Scientist: The surface this minibinder covers is a pair of helices and the nearby chain ends of a DUF3168 domain-containing protein.

The target is: MSNINEILAAILPTERVIYTGKDKPRTYCTFQRVLENAALSADDTEKQAQITYRVTLFSKTDYESTLETIKAALVAAGFYINAVEGEDYETDTGYYKIPITVQTIKS

The starting binder is: QSELERLARWFLREFRRLLREVRRAIEEKGASPEAVQRMFEEFRKKAEEKMGSEEMLEEVLRRIQ

Folding the sequences together gives this model.
Amino acid sequence: MSNINEILAAILPTERVIYTGKDKPRTYCTFQRVLENAALSADDTEKQAQITYRVTLFSKTDYESTLETIKAALVAAGFYINAVEGEDYETDTGYYKIPITVQTIKS
Amino acid sequence: QSELERLARWFLREFRRLLREVRRAIEEKGASPEAVQRMFEEFRKKAEEKMGSEEMLEEVLRRIQ
Repeated sequence: MSNINEILAAILPTERVIYTGKDKPRTYCTFQRVLENAALSADDTEKQAQITYRVTLFSKTDYESTLETIKAALVAAGFYINAVEGEDYETDTGYYKIPITVQTIKS
Repeated sequence: QSELERLARWFLREFRRLLREVRRAIEEKGASPEAVQRMFEEFRKKAEEKMGSEEMLEEVLRRIQ
């Protein structure tokens, strides 16, 4: 399966956890693994894990179309969109910040 | 090979091709976010049609994750 980095990087500049480039793009995202839960069937012999990622969209401009594109890409790849959190604004940098919680089953 | 395995291989091949097409559309044609969104949405529809149902698509996705 294509990993979350490969999917996001096809759409926009993407880095894991924190963007370290000196010249940040006007729109970019980060992703980080935030949680792994056991996803057990009624049969305890099935070993599956549910992985939760936080994808954070950063944008100096109108971000709604990019947000919907990210959601569509992750859904197409089989991720479940758990939540799109409220926007925040970083006054020091001028970026809107939109966290997205997504989940997949690790096999 | 089972039907599930055949469909999973089809999905992986086609999704990787989609990602290459998306990168080209953005880099070479300046595709808008809306155009890219439609590419992913059309792929999801194509996959559902190939699988025969949304339920089968979900089963394939569980297999390949």

Colleague: Every structure and binding effect here is computed, not measured. The binder has three helices, and we compare each design with the baseline, the best so far.

Scientist: How would Q65N change the binder's engagement with the target?

Colleague: Predicted engagement is about the same, so the start remains our baseline. At the binder's tail, the shorter Asn65 keeps hydrogen bonds to target Thr104 and Ser107 but loses those to the backbone of Gly78 and Ile105, which seem dispensable.

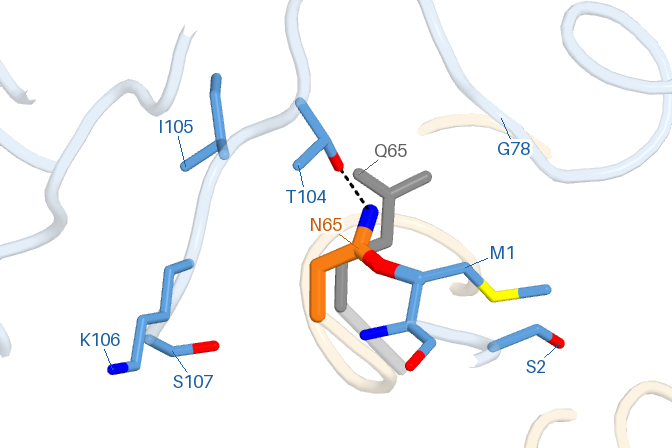
Q65N near target Gly78, Thr104, Ile105 and Ser107, with the old side chain gray, the new one orange and target residues blue. Here and below, any dashes link polar atoms that lie close in one sampled model; the text counts only contacts that most of the models share.

Scientist: Does F40Y strengthen binding?

Colleague: No, predicted binding gets weaker. Like Phe40, tyrosine in the second helix rests on target Ile11, Ala72, Ala73 and Ala76, but binder Leu19 loses target Ile7. The added hydroxyl may sit poorly on this nonpolar patch.

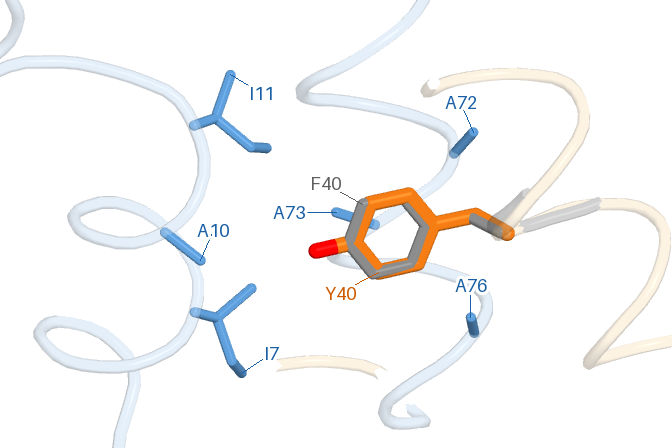
F40Y beside target Ile11, Ala72, Ala73 and Ala76.

Scientist: Does F11L+F15M+F43I hold on more tightly?

Colleague: Seemingly not; its modelled grip loosens. In the first helix, Phe15 spans target Ser2, Ile7, Ala76 and Ala77, while methionine keeps only Ala77. Binder Phe11 and Phe43 merely graze target Ala76; Leu11 loses that touch and Ile43 retains it. Losing the broad ring at 15 is a plausible cause, though not isolated.

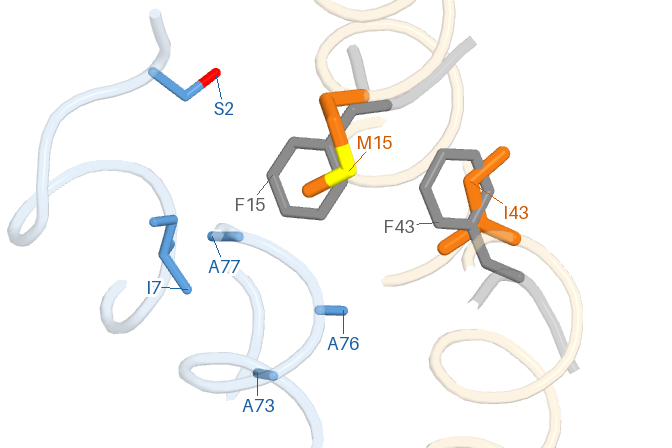
F15M and F43I near target Ser2, Ile7, Ala76 and Ala77.

Scientist: What is the expected affinity change for L19Y?

Colleague: A large predicted decrease. Leu19, in the first helix, nestles against target Glu6, Ile7 and Ala10. With tyrosine, no reliable binding arrangement emerges, perhaps because the ring is too bulky.

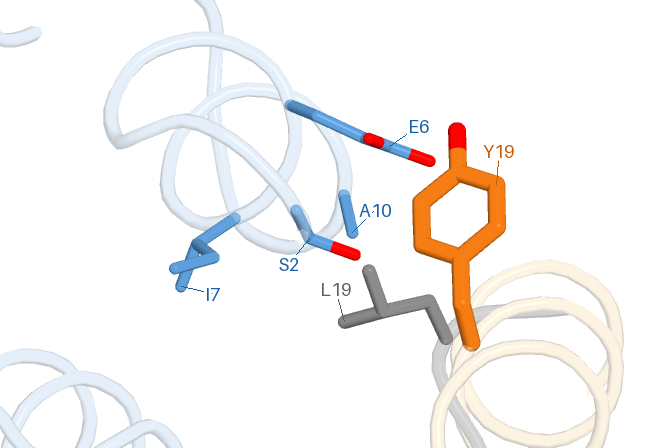
L19Y laid onto the earlier pose, beside target Glu6, Ile7 and Ala10.

Scientist: How would L19F affect engagement?

Colleague: It weakens predicted engagement greatly. Phe19 reaches target Ile7, Ala10, Ile11 and Ala73, but the binder shifts. Despite gains elsewhere, its Leu12, Phe15 and Val22 lose target Met1, Ser2 and Ala10, respectively. Both rings fare badly, suggesting a problem of size or shape beyond the hydroxyl.

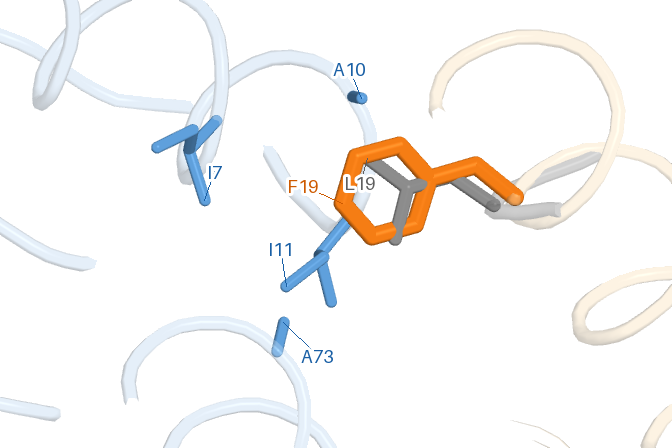
L19F near target Ile7, Ala10, Ile11 and Ala73, with the old binder laid onto the new pose.

Scientist: Does I26V strengthen binding?

Colleague: Yes, predicted binding strengthens, and this becomes the baseline. Late in the first helix, Ile26 leans on target Ile11, whereas the smaller valine only brushes Ala10 and Ile11. The contacts don't explain the gain.

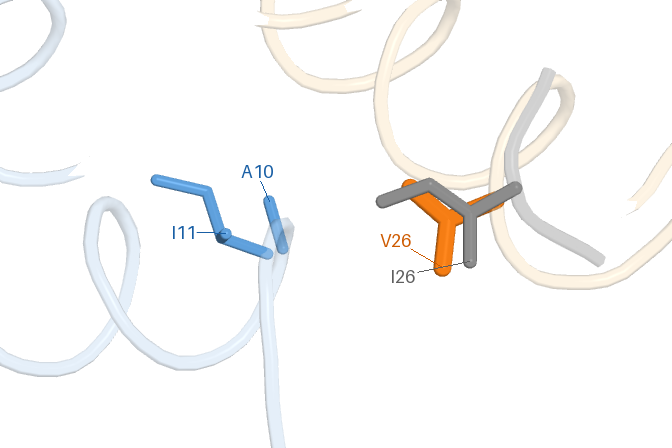
I26V beside target Ala10 and Ile11.

Scientist: Does V36I+E41D+L61R grip more tightly?

Colleague: Its modelled grip stays similar, so we keep the baseline. In the second helix, Ile36 adds target Ser65 and Glu68 to valine's contact with Thr69, while Asp41 loses glutamate's faint touch on Ala72. In the third, Arg61 only skims target Val75 through Gly78, where leucine rested on Gly78. The binder shifts, and gains may offset losses.

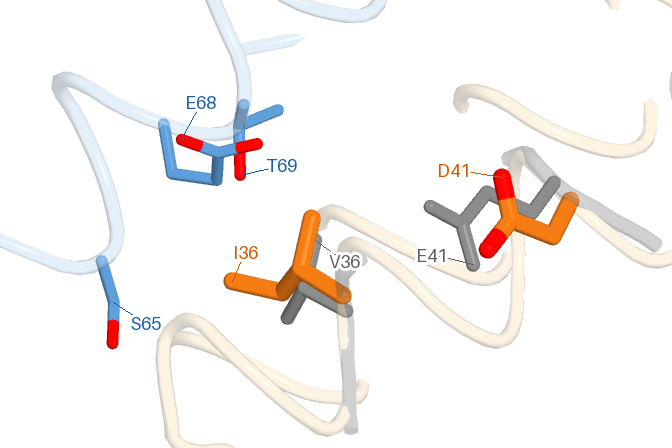
V36I and E41D near target Ser65, Glu68 and Thr69, with the old binder laid onto the new pose.

Scientist: What affinity change is expected for V26R+E34A+Q65N?

Colleague: None to speak of is predicted, and none of these carries forward. Arg26 lies against target Ala10 and Ile11 and hydrogen bonds to their backbone, going beyond valine's light touch. Ala34 gives up glutamate's hydrogen bond to target Ser65. Asn65 bonds to target Thr104 and Ser107, where this baseline's glutamine makes little contact. The effects may cancel.

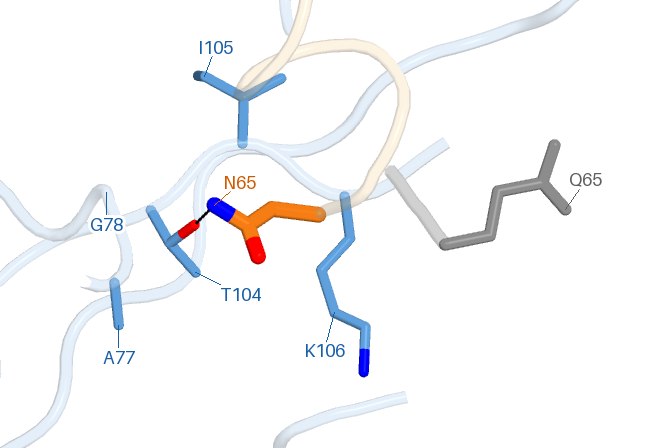
Q65N near target Gly78, Thr104 and Ile105, with the old binder laid onto the new pose.

Scientist: How would P33Q alter engagement?

Colleague: Predicted engagement weakens. Pro33, at the start of the second helix, sits on target Ser65 and bonds through its backbone to Thr69. Glutamine hydrogen bonds to both, but the binder shifts, and its Phe15, Val22 and Glu34 lose contacts with target Ser2, Ala10 and Ser65, respectively. Those losses may outweigh the gains.

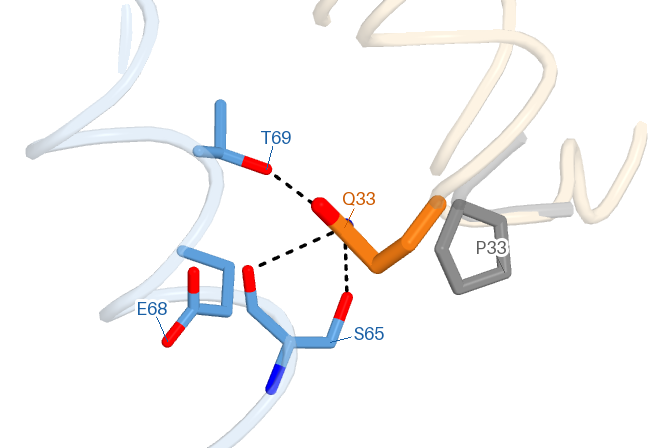
P33Q near target Ser65, Glu68 and Thr69, with the old binder laid onto the new pose.

Scientist: Does F15H+L19F+F40Y strengthen binding?

Colleague: No, predicted binding gets far weaker, with no dependable pose. All three original residues cover the nonpolar patch around target Ile7 and Ala76. L19F and F40Y each hurt alone, so we can't tell what the more polar histidine contributes.

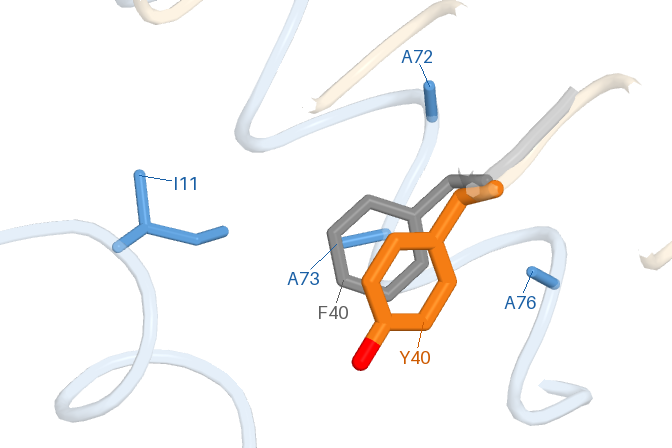
F40Y laid onto the earlier pose, beside target Ile11, Ala72, Ala73 and Ala76.

Scientist: Does F15M+P33L+R44I hold on more tightly?

Colleague: Seemingly not; its modelled grip loosens sharply. Met15 lacks the ring's contacts with target Ser2 and Ile7. Leu33 keeps proline's contacts and adds target Thr66. Ile44, in the second helix, cannot make arginine's hydrogen bond to the backbone of target Val75. Either loss could matter.

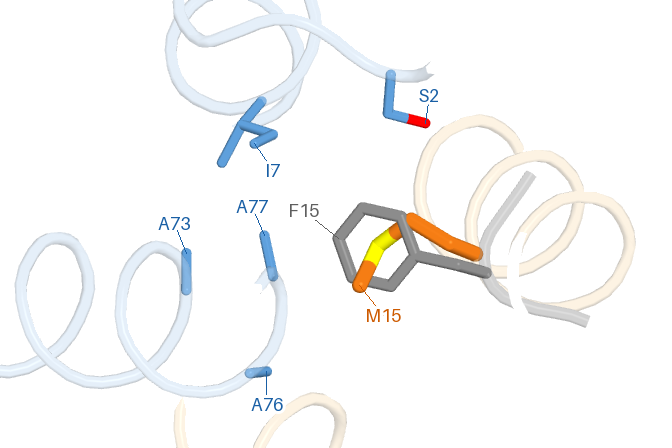
F15M near target Ser2, Ile7, Ala76 and Ala77.

Scientist: What is the expected affinity change for F15Y+F40I+R62M?

Colleague: A steep predicted drop, with no trustworthy placement of the binder. Both phenylalanines covering the target's nonpolar patch are altered, one gaining a hydroxyl and the other losing its ring. Arg62, in the third helix against target Ile105, is replaced too, so the blame can't be divided.

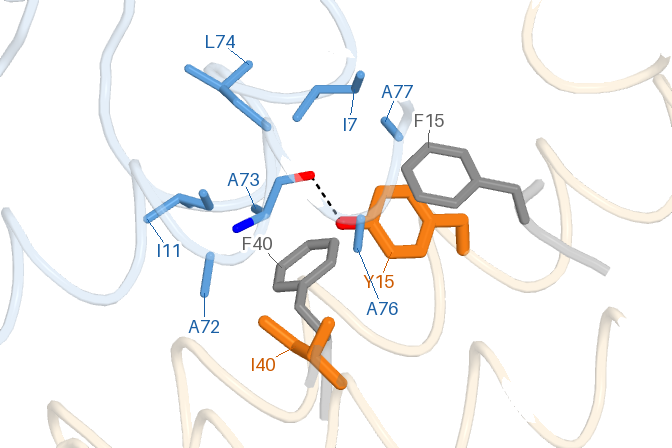
F15Y and F40I near target Ile7, Ile11, Ala73 and Ala76.

Scientist: How would P33A+E34G+Q65N change engagement?

Colleague: Predicted engagement falls greatly. Ala33 keeps proline's contacts and Asn65 bonds to target Thr104, but Gly34 abandons target Ser65. An earlier design tolerates losing that bond, so replacing proline and introducing flexible glycine may instead unsettle the start of the helix.

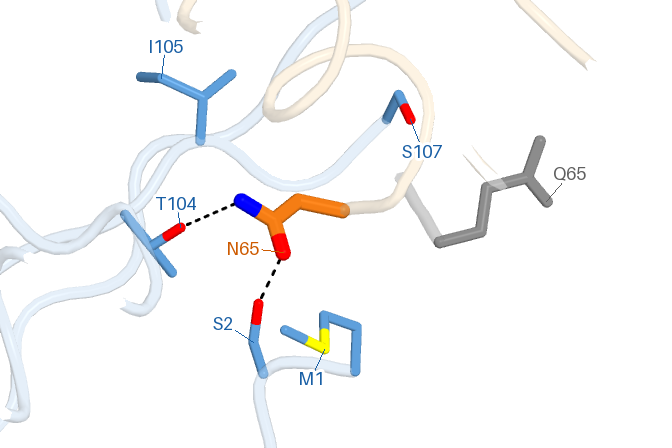
Q65N near target Met1, Thr104 and Ser107.

Scientist: Does Q37A strengthen binding?

Colleague: No, predicted binding stays about the same, as does the baseline. Gln37, in the second helix, lies on target Glu68 and Thr69; alanine keeps only Thr69. The binder's tail gains contacts with target Thr104 and Ile105. A long side chain seems optional at 37.

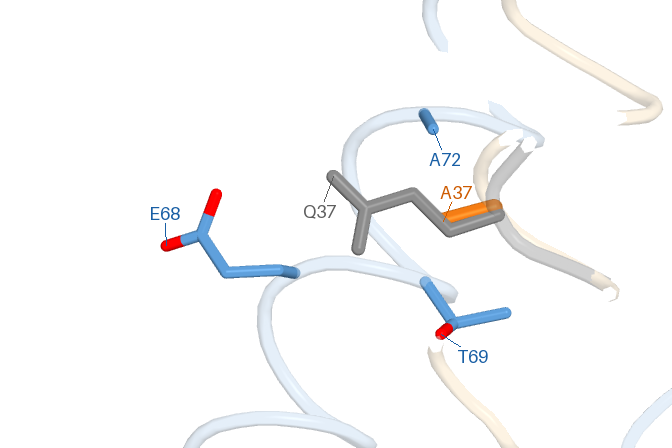
Q37A beside target Glu68, Thr69 and Ala72.

Scientist: Does V26R+P33Q+I64V hold on more tightly?

Colleague: Seemingly yes; its modelled grip tightens, making it the new baseline. Arg26 again lies on target Ala10 and Ile11 and bonds to their backbone. Gln33 also bonds to Ile11's backbone, adds target Thr66 and keeps proline's contacts. Val64, like isoleucine, touches target Met1. The binder's far end gains contacts with target Thr104, Ile105 and Ser107, although Glu34 loses its hydrogen bond.

Long polar side chains may suit the exposed carbonyls where the target's helix ends. But P33Q alone hurts and V26R appears earlier in a neutral design, so credit goes to the combination.

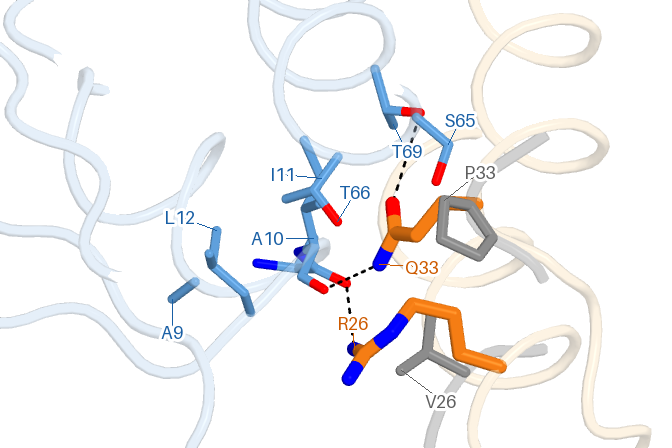
P33Q and V26R near target Ala10, Ile11, Ser65, Thr66 and Thr69.

Scientist: What affinity change is expected for R16K?

Colleague: Essentially none is predicted, and we keep arginine. Arg16, in the first helix, forms a salt bridge with target Glu6, while lysine finds no lasting partner. That bridge seems to contribute little.

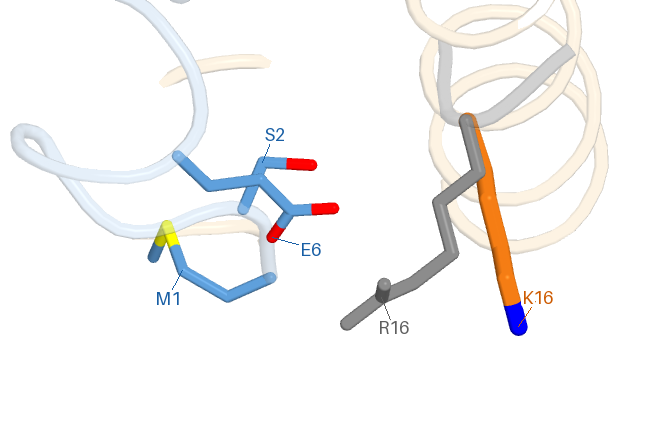
R16K near target Met1, Ser2 and Glu6.

Scientist: How would F11Q affect engagement?

Colleague: Predicted engagement hardly moves, so Phe11 stays. Glutamine turns a glancing touch on target Ala76 into a hydrogen bond to its backbone. However, binder Phe40 loses Ala76, among other small rearrangements, perhaps cancelling any benefit.

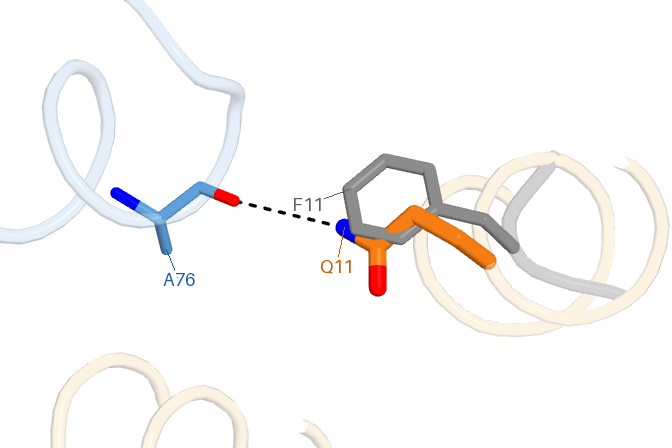
F11Q beside target Ala76.

Scientist: Does L19F+R26V+V64K strengthen binding?

Colleague: No, predicted binding gets much weaker, and no convincing pose remains. This removes Arg26's hydrogen bonds and puts a charge where Val64 meets target Met1. It also places a ring by target Ile7, a change that does great harm alone and may suffice here.

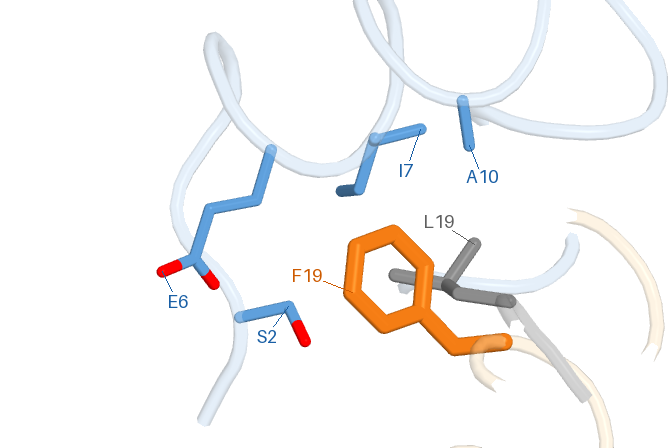
L19F near target Glu6, Ile7 and Ala10.

Scientist: Does E34Q grip more tightly?

Colleague: Seemingly not; its modelled grip is similar, and the baseline stands. Glu34 rests on target Ser65, while neutral glutamine only grazes Ser65 and Thr69. The charge appears unnecessary.

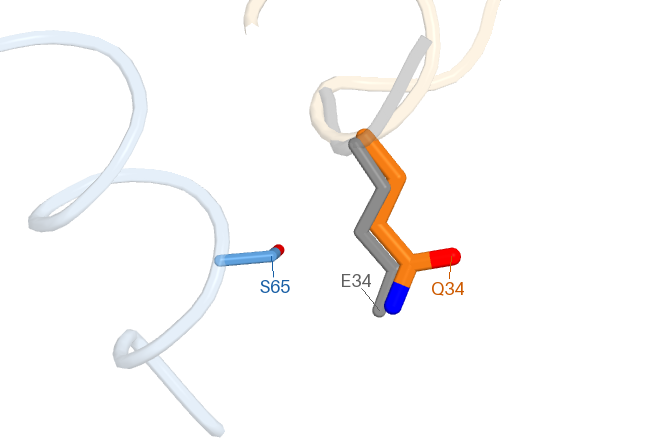
E34Q beside target Ser65.

Scientist: Which design comes out best overall?

Colleague: The one carrying I26R+P33Q+I64V relative to the start. It is predicted to bind far better than the starting binder, with a confidently modelled interface.

Its sequence is: QSELERLARWFLREFRRLLREVRRAREEKGASQEAVQRMFEEFRKKAEEKMGSEEMLEEVLRRVQ

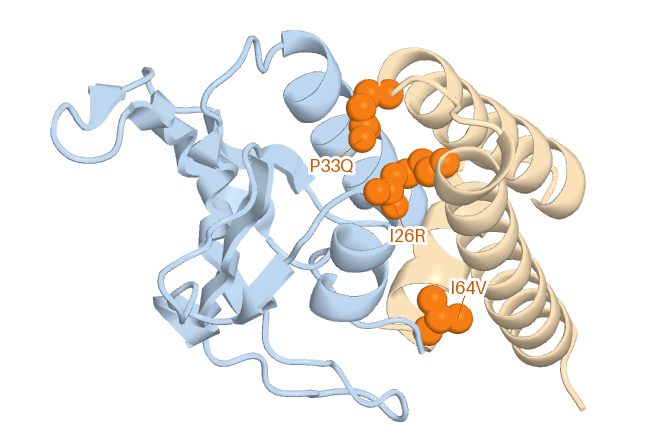
The whole final complex, with the target pale blue, the binder pale orange and side chains that differ from the start as orange spheres.

Scientist: So what does this target want from a binder?

Colleague: The predictions favor a nonpolar core of binder Phe15, Leu19 and Phe40 over target Ile7, Ile11 and the neighboring alanines. Keep leucine's size at 19 and an unhydroxylated ring at 40. Phe15 looks worth keeping too, though it is only replaced alongside other changes.

At the edge, they favor Arg26 and Gln33 bonding to the target backbone around Ile11, together with Val64 against target Met1. Binder positions 11, 16, 34, 37 and 65 each tolerate at least one substitution. Avoid aromatic rings at 19, be wary of glycine at 34, and don't assume that an extra hydrogen bond improves predicted binding.